Engineer: The target is a bacterial VOC family protein: MLDHVGIKVKSVVRAKAFYDAALPPLGMVVQYDFVPPNPPKRRVVGYGASIDKVCLWVGTSVGVPTKLSGPVHICLAAKSRKMVRDFYAAALAAGGKSNGAPGLRLEYTPTYYAAFVVDPDGNNIEAVCHRAK

The starting design is a 91-residue minibinder: GLPTTPKILIEIVRGPDSTEATYSRFRAFAKIFRTVVDMLDIKVAGLKFKLRKNASGTLDLIAPVRLEVLSEDEYKDLKEDLEELAKVMQQ

This is the structural model for those sequences.
């Protein structure tokens, strides 16, 4: 079972503006936000349900070129279809780019209800609810 | 000199007692500290966590950190960064 994941972004300020708005509908809020006092300029932010349950870390990429081969895909679990819709609306309002509106994905499973938004760094962020309603 | 792997001893968390809740907090703290070090690309030769009984009979979480640094300025900067991280995480 995946416990947590860290992603590197070009600007934590820009990414934080997106994730601070997009993640609360899924029950995830900032739990850690740290800026080291010394160069190079860096920041790390941790999102989760509590200080003990941080599941997404966002940190400054200090390397050139990008440290990741292509953008990453992350799917976050939602407890209701409303949470999927609320995530999608909040993510778009925060400047995300739609990669699939909320709806059933019957090609996957009969109850797969999901939405997809691309974050400011090109990462494909999905929220999914598996419940029948 | 600093052409070798310098070592820092950082005292991260002072625990009030030796209960199971205290051990869980130390483990969570150690995991978070290591995760933040990795996310900040702080290059260390070694990062270990130890429990050490203090004079009052309670447990402290300590992190002997070995740095892979090349200059006095890098050593000073990394030491300050790690000490500040530990301070912030205890608040």
């Amino acid at each position: 079972m995946l416990d947590h994941v860290g992603i590197k972004v070009k600007s934590v300020v820009r990414a934080k503006a997106f994730y601070d708005a997009a993640l609360p509908p899924l029950g995830m809020v900032v739990q850690y936000d740290f800026v080291p006092p010394n160069p190079p300029k860096r920041r790390v932010v941790g999102y989760g349900a509590s200080i003990d349950k941080v599941c997404l870390w966002v940190g400054t990429s200090v390397g050139v070129p990008t440290k990741l081969s292509g953008p990453v895909h992350i799917c976050l679990a939602a407890k209701s279809r409303k949470m999927v819709r609320d995530f999608y609306a909040a993510a778009l309002a925060a400047g995300g780019k739609s990669n699939g509106a909320p709806g059933l994905r019957l090609e996957y499973t009969p109850t797969y209800y999901a939405a997809f938004v691309v974050d400011p760094d090109g990462n494909n962020i999905e929220a999914v609810c598996h419940r029948a309603k | 000199g600093l052409p070798t792997t310098p070592k820092i001893l950082i005292e991260i968390v002072r625990g009030p007692d030796s209960t199971e809740a205290t051990y869980s907090r130390f483990r969570a703290f150690a995991k978070i500290f290591r995760t933040v070090v990795d996310m900040l690309d702080i290059k260390v030769a070694g990062l270990k966590f130890k429990l050490r009984k203090n004079a009052s009979g309670t447990l402290d979480l300590i992190a002997p950190v070995r740095l892979e640094v090349l200059s006095e300025d890098e050593y000073k900067d990394l030491k300050e960064d790690l000490e500040e991280l530990a301070k912030v995480m205890q608040q």

Where does it sit?

Analyst: Its first helix lies against target strands bearing Tyr32, Phe34, Val44 and Trp57, while its second meets Phe34 and the loop from Pro36 to Asn38. These structures, and every verdict on whether binding rises, falls or holds, are computed rather than measured.

Engineer: If we introduce I42D/E80K, should we expect an improvement?

Analyst: Binder loop residue Ile42 grazes target Arg42, and Glu80, in the second helix, hydrogen-bonds to target Asn38. No, expect a steep decline. No reliable pose emerges; reversing the charge at 80 may disturb that bond, but either mutation could be responsible.

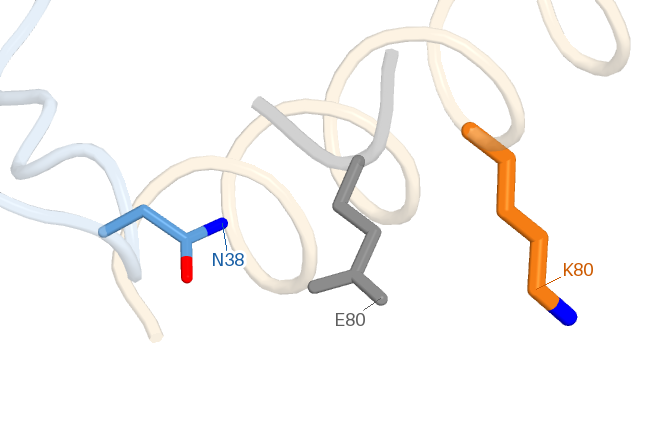
E80K overlaid on the earlier pose near target Asn38, with the old side chain gray, the new one orange and target residues blue. Each close-up shows one of several predicted models, with close polar atoms joined by dashes; the text goes by what most predictions agree on, which may be fewer bonds.

Engineer: I only have budget for candidates that improve binding. Does K31R/D81E qualify?

Analyst: Binder Lys31 forms a salt bridge with target Asp3 and touches His4. Binder Asp81 meets target Pro36 and Pro37, hydrogen-bonds to Asn38 and pairs with Arg42. It doesn't qualify; predicted binding drops sharply, leaving the placement uncertain. Both charges are preserved, so side-chain length or shape probably matters.

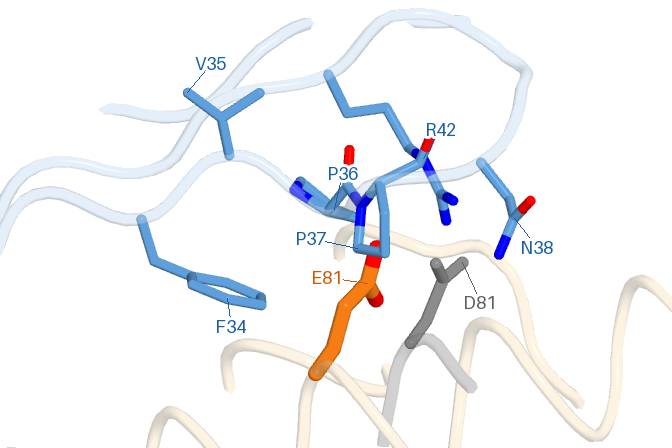
D81E overlaid on the earlier pose, near target Pro36, Pro37, Asn38 and Arg42.

Engineer: I'm worried M39D/D77N might wreck binding. Should I be?

Analyst: Met39, in the binder's first helix, nestles among target Gly6, Lys8, Val44, Trp57 and Val58. Binder Asp77 contacts target Asn38, including through a backbone hydrogen bond. Yes, binding is predicted to worsen greatly, with no dependable complex. Burying a short, charged aspartate in methionine's largely nonpolar niche is a plausible cause.

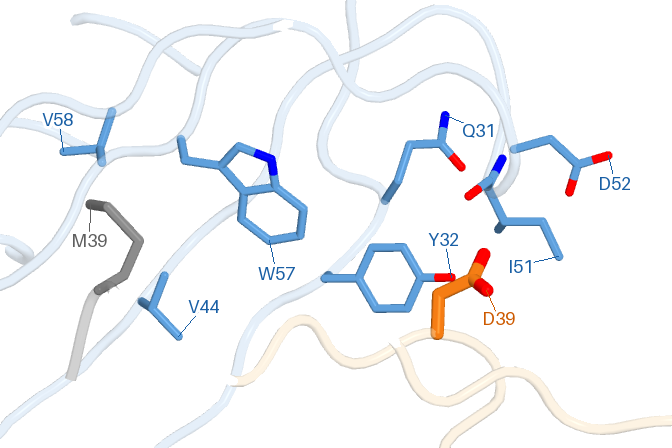
M39D overlaid on the earlier pose, with target Tyr32, Val44, Trp57 and Val58.

Engineer: How does M39R/L40P alter recognition of the target?

Analyst: Next to Met39 and its niche, binder Leu40 rests against target Phe34, Pro36, Arg42 and Val44, with a backbone hydrogen bond to Arg42. Predicted recognition worsens severely, and the pose is unresolved. Arginine brings charge into the niche and proline tends to distort helices, so both are suspect.

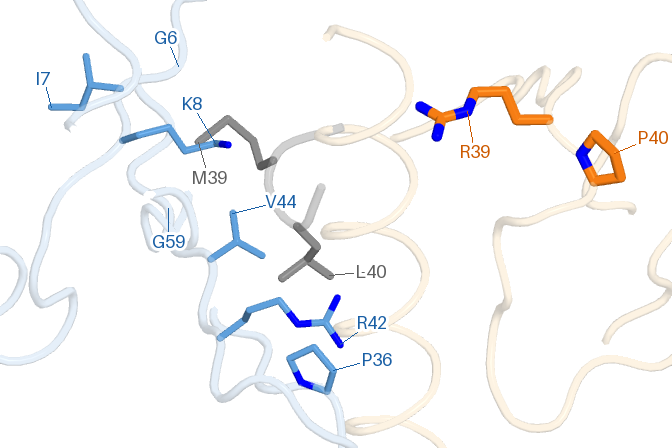
M39R/L40P overlaid on the earlier pose, near target Lys8, Pro36, Arg42 and Val44.

Engineer: What's the binding outcome of M39Y/I42D?

Analyst: Binder Met39 lies against the target's strands, while Ile42 only skims target Arg42. A large predicted reduction, without a trustworthy pose. Tyrosine's rigid ring may fit poorly where methionine can bend, though I42D could also contribute.

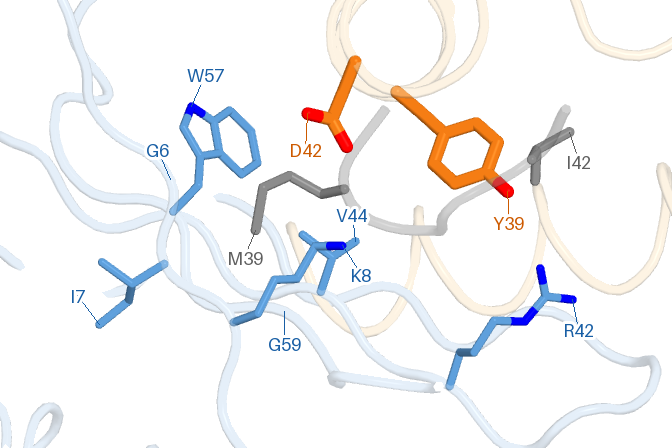
M39Y/I42D overlaid on the earlier pose, near target Lys8, Arg42, Val44 and Trp57.

Engineer: Should we expect I42Q/D77A to improve the binder?

Analyst: Binder Ile42 makes marginal contact with target Arg42, and Asp77 leans on target Asn38. No, expect a major decline, with no clear binding arrangement. Isoleucine's faint contact doesn't explain it, though it might support the binder's own fold; alanine also offers Asn38 less surface.

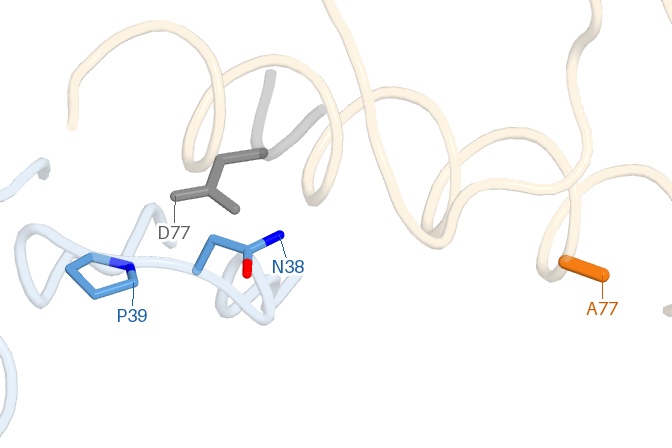
D77A overlaid on the earlier pose, beside target Asn38 and Pro39.

Engineer: Does D77F/E84T earn a place in my budget?

Analyst: Both are in the binder's second helix, Asp77 against target Asn38 and Glu84 against target Phe34 and Pro37. It does; predicted binding goes up, and this becomes the working design. Phe77 and Thr84 keep the same partners, so the contacts don't explain the gain. Shedding charge beside an uncharged patch may help, but neither mutation can take sole credit.

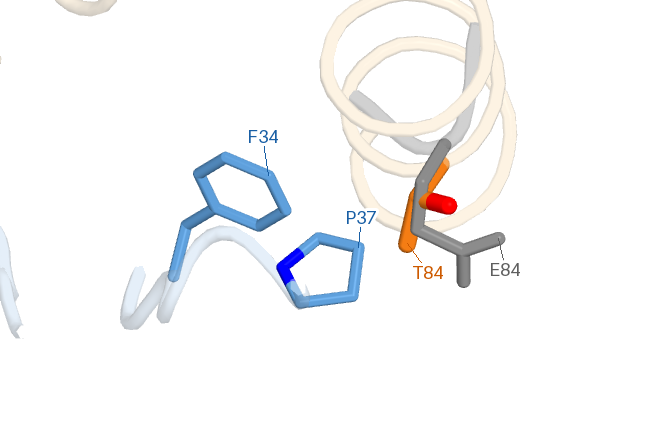
E84T beside target Phe34 and Pro37.

Engineer: Should I worry about M39E/F77D?

Analyst: In the working design, Met39 fills its niche and has a backbone hydrogen bond to target Lys8, while Phe77 meets target Asn38. Yes, predicted binding is far worse, and no pose is credible. Glutamate probably pays a price for burial despite the nearby lysine, and restoring Asp77 may add to the loss.

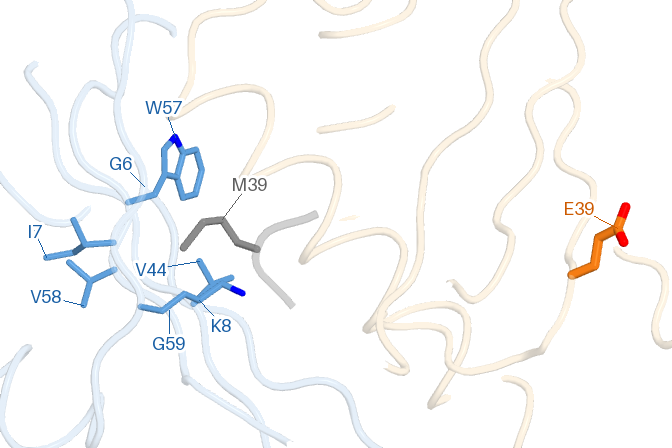
M39E overlaid on the earlier pose, among target Gly6, Lys8, Val44 and Trp57.

Engineer: What does M39Q/F77D do to recognition?

Analyst: Again, binder Met39 sits by target Val44 and Trp57, and Phe77 by target Asn38. Modelled recognition deteriorates sharply, leaving the new contacts uncertain. Glutamine is neutral and close to methionine in size, so polarity alone may be unwelcome, although F77D clouds that inference.

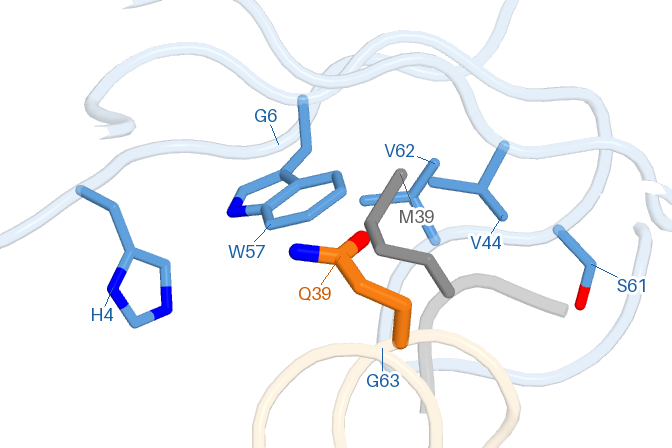
M39Q with target His4, Gly6, Val44 and Trp57.

Engineer: What comes of F29I/D41T?

Analyst: Phe29, in the binder's first helix, brushes target Tyr32, and binder loop residue Asp41 forms a salt bridge with target Lys8. A steep reduction in predicted binding, with no settled pose. Threonine cannot replace that charge pairing, a likely cost, but F29I may matter too.

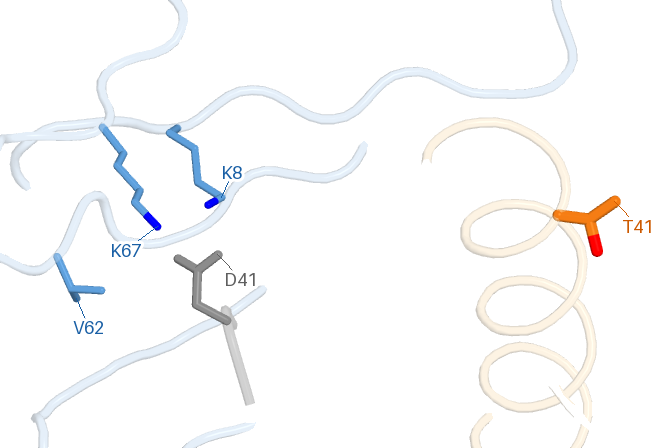
D41T overlaid on the earlier pose, near target Lys8, Val62 and Lys67.

Engineer: With F77R/L85Q, should we expect a better binder?

Analyst: Binder Phe77 touches target Asn38, and Leu85 lies against target Phe34. No, expect a large decline. The complex cannot be placed reliably. Glutamine may weaken the nonpolar contact with Phe34, and arginine may be unwelcome near a loop carrying target Arg42.

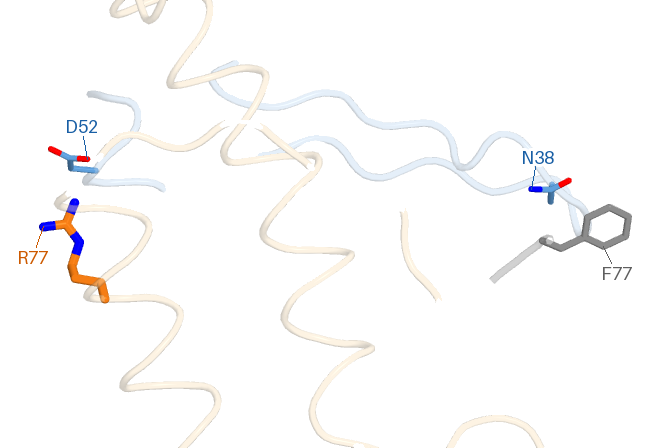
F77R overlaid on the earlier pose, with target Asn38 and Asp52.

Engineer: Does T35N/F77Y qualify as an improvement worth funding?

Analyst: Thr35, in the binder's first helix, rests on target Trp57, and Phe77 on target Asn38. It doesn't; predicted binding goes down a long way. Both new residues keep those partners, but elsewhere binder Lys31 loses target His4, binder Thr84 loses target Phe34, and binder Asp81 loses its salt bridge to target Arg42. The more polar asparagine may sit differently on Trp57 and shift the interface.

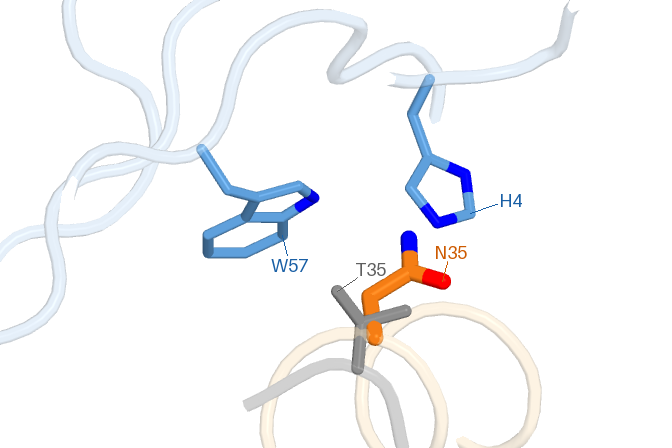
T35N beside target His4 and Trp57.

Engineer: Could V36M/T84A wreck binding?

Analyst: Val36, in the binder's first helix, touches target Val44 and Trp57, while Thr84 faces target Phe34 and Pro37. No, it is predicted to enhance binding, and both mutations join the working design. Met36 keeps valine's partners and also reaches target Tyr32 and Phe34, while Ala84 retains threonine's. Binder Phe29 now meets target Ile51 and Asp52, and binder Ile32 also reaches Asp52. The longer methionine plausibly fills the aromatic patch better, though alanine's preference for helices may contribute.

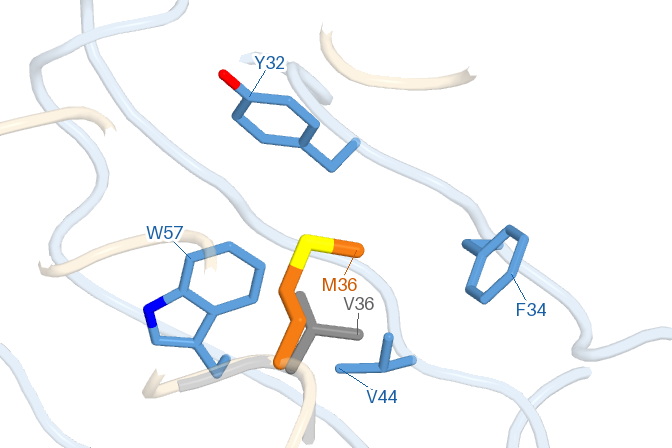
V36M among target Tyr32, Phe34, Val44 and Trp57.

Engineer: How does F29L/I42V change recognition?

Analyst: Binder Phe29 lies against target Ile51 and Asp52, and Ile42 just reaches target Arg42. Predicted recognition worsens. Leu29 only grazes target Tyr32, Ile51 and Asp52, while Val42 remains as marginal as isoleucine. The smaller leucine probably lacks the reach to cover that target loop.

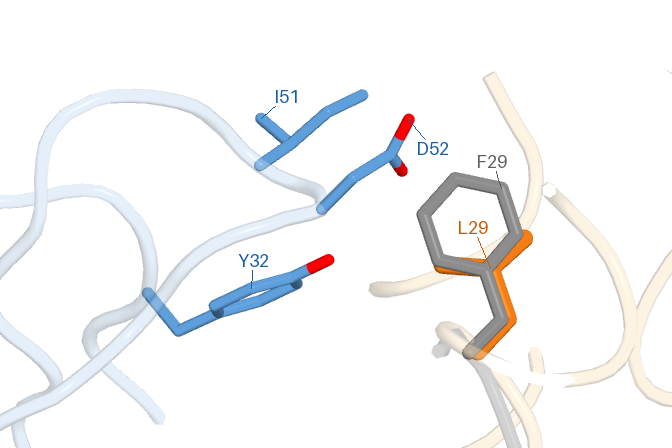
F29L near target Tyr32, Ile51 and Asp52.

Engineer: What's the outcome for F29R/F77Y?

Analyst: The binder's Phe29 contacts target Ile51 and Asp52, and its Phe77 contacts target Asn38. A predicted improvement, and both enter the working design. Arg29 keeps the contact with Ile51 and forms a salt bridge with Asp52, while Tyr77 holds Asn38 as before. Binder Gln91 also gains contact with Ile51. Arginine's long stem and charged tip seem suited to neighbouring nonpolar and acidic residues, though its effect isn't isolated. That Tyr77 is tolerated here points toward T35N in the earlier pairing.

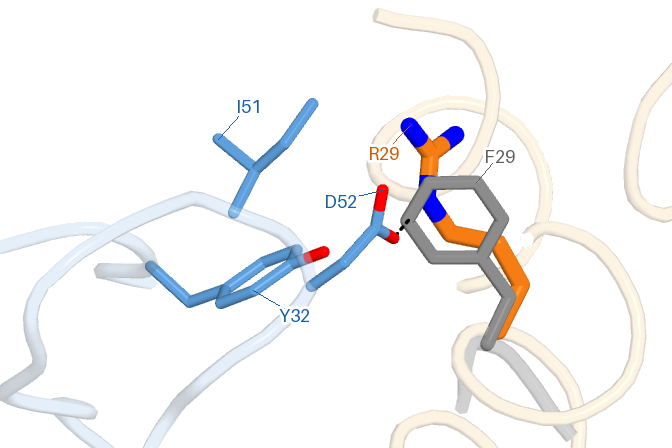
F29R near target Tyr32, Ile51 and Asp52.

Engineer: If we add A28Y/D81F, should binding improve?

Analyst: Binder Ala28 sits against target Asp52. Binder Asp81 touches target Pro36, hydrogen-bonds to Asn38's backbone and side chain, and pairs with Arg42. No, expect a severe decline, without a convincing pose. Phenylalanine cannot make those polar bonds, and tyrosine may crowd alanine's small space.

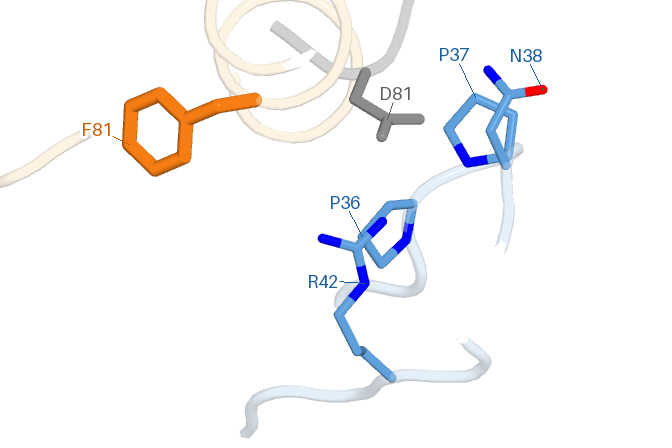
D81F overlaid on the earlier pose, near target Pro36, Pro37, Asn38 and Arg42.

Engineer: Does D81E/Q91V make the cut for my budget?

Analyst: Binder Asp81 links target Asn38 and Arg42, and Gln91, at the binder's end, touches target Ile51. It doesn't; predicted binding falls heavily, and the pose is undetermined. Both candidates containing D81E fare badly, suggesting that one extra carbon misplaces the carboxylate, although each carries another mutation.

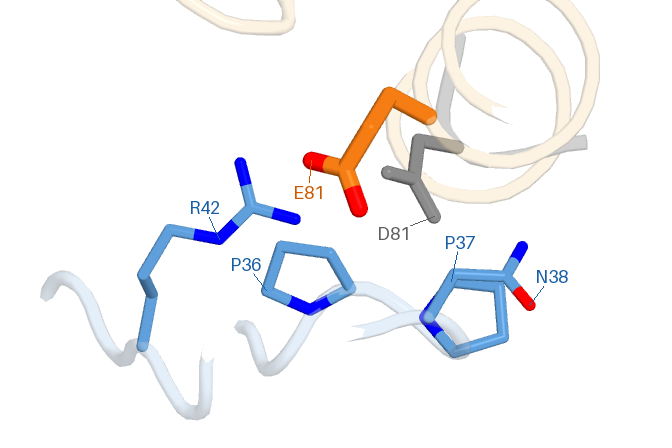
D81E overlaid on the earlier pose, beside target Pro36, Pro37, Asn38 and Arg42.

Engineer: Which design ranks highest overall?

Analyst: The one carrying F29R/V36M/D77Y/E84A relative to the start. Its predicted binding is far better, and its interface is modelled with confidence: GLPTTPKILIEIVRGPDSTEATYSRFRARAKIFRTMVDMLDIKVAGLKFKLRKNASGTLDLIAPVRLEVLSEDEYKYLKEDLEALAKVMQQ

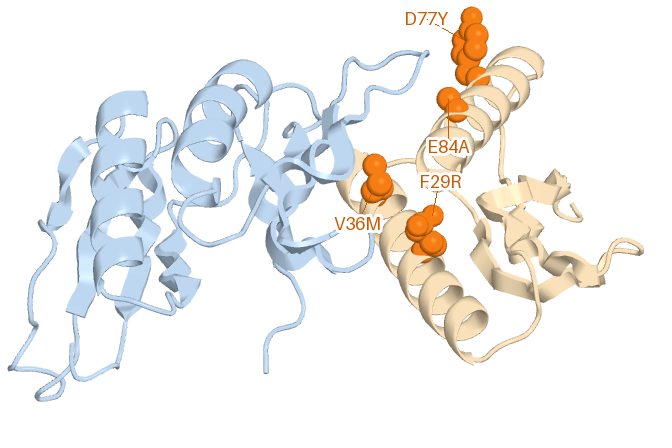
The final complex, with the target pale blue, the binder pale orange and side chains that differ from the start as orange spheres.

Engineer: So what does this target want from a binder?

Analyst: The predictions favor a largely nonpolar first-helix face, with binder Ile32, Thr35, Met36, Met39 and Leu40 covering the strands around target Tyr32, Phe34, Val44 and Trp57. Flexible methionines suit 36 and 39. Around that core they favor matched charges: binder Arg29, Lys31, Asp41 and Asp81 opposite target Asp52, Asp3, Lys8 and Arg42, respectively. On the binder's second helix, the preferred design sets an aromatic residue at 77, Glu80 and the short Asp81 against target Asn38, with Ala84, Leu85 and Val88 against target Phe34.

They argue against charged, polar or bulky aromatic replacements at binder position 39, proline at 40, polar residues at 42 and 85, asparagine at 35, shorter aliphatic residues at 29, and replacing Asp41 or Asp81. Every candidate changes two positions, so each single-position preference remains an inference.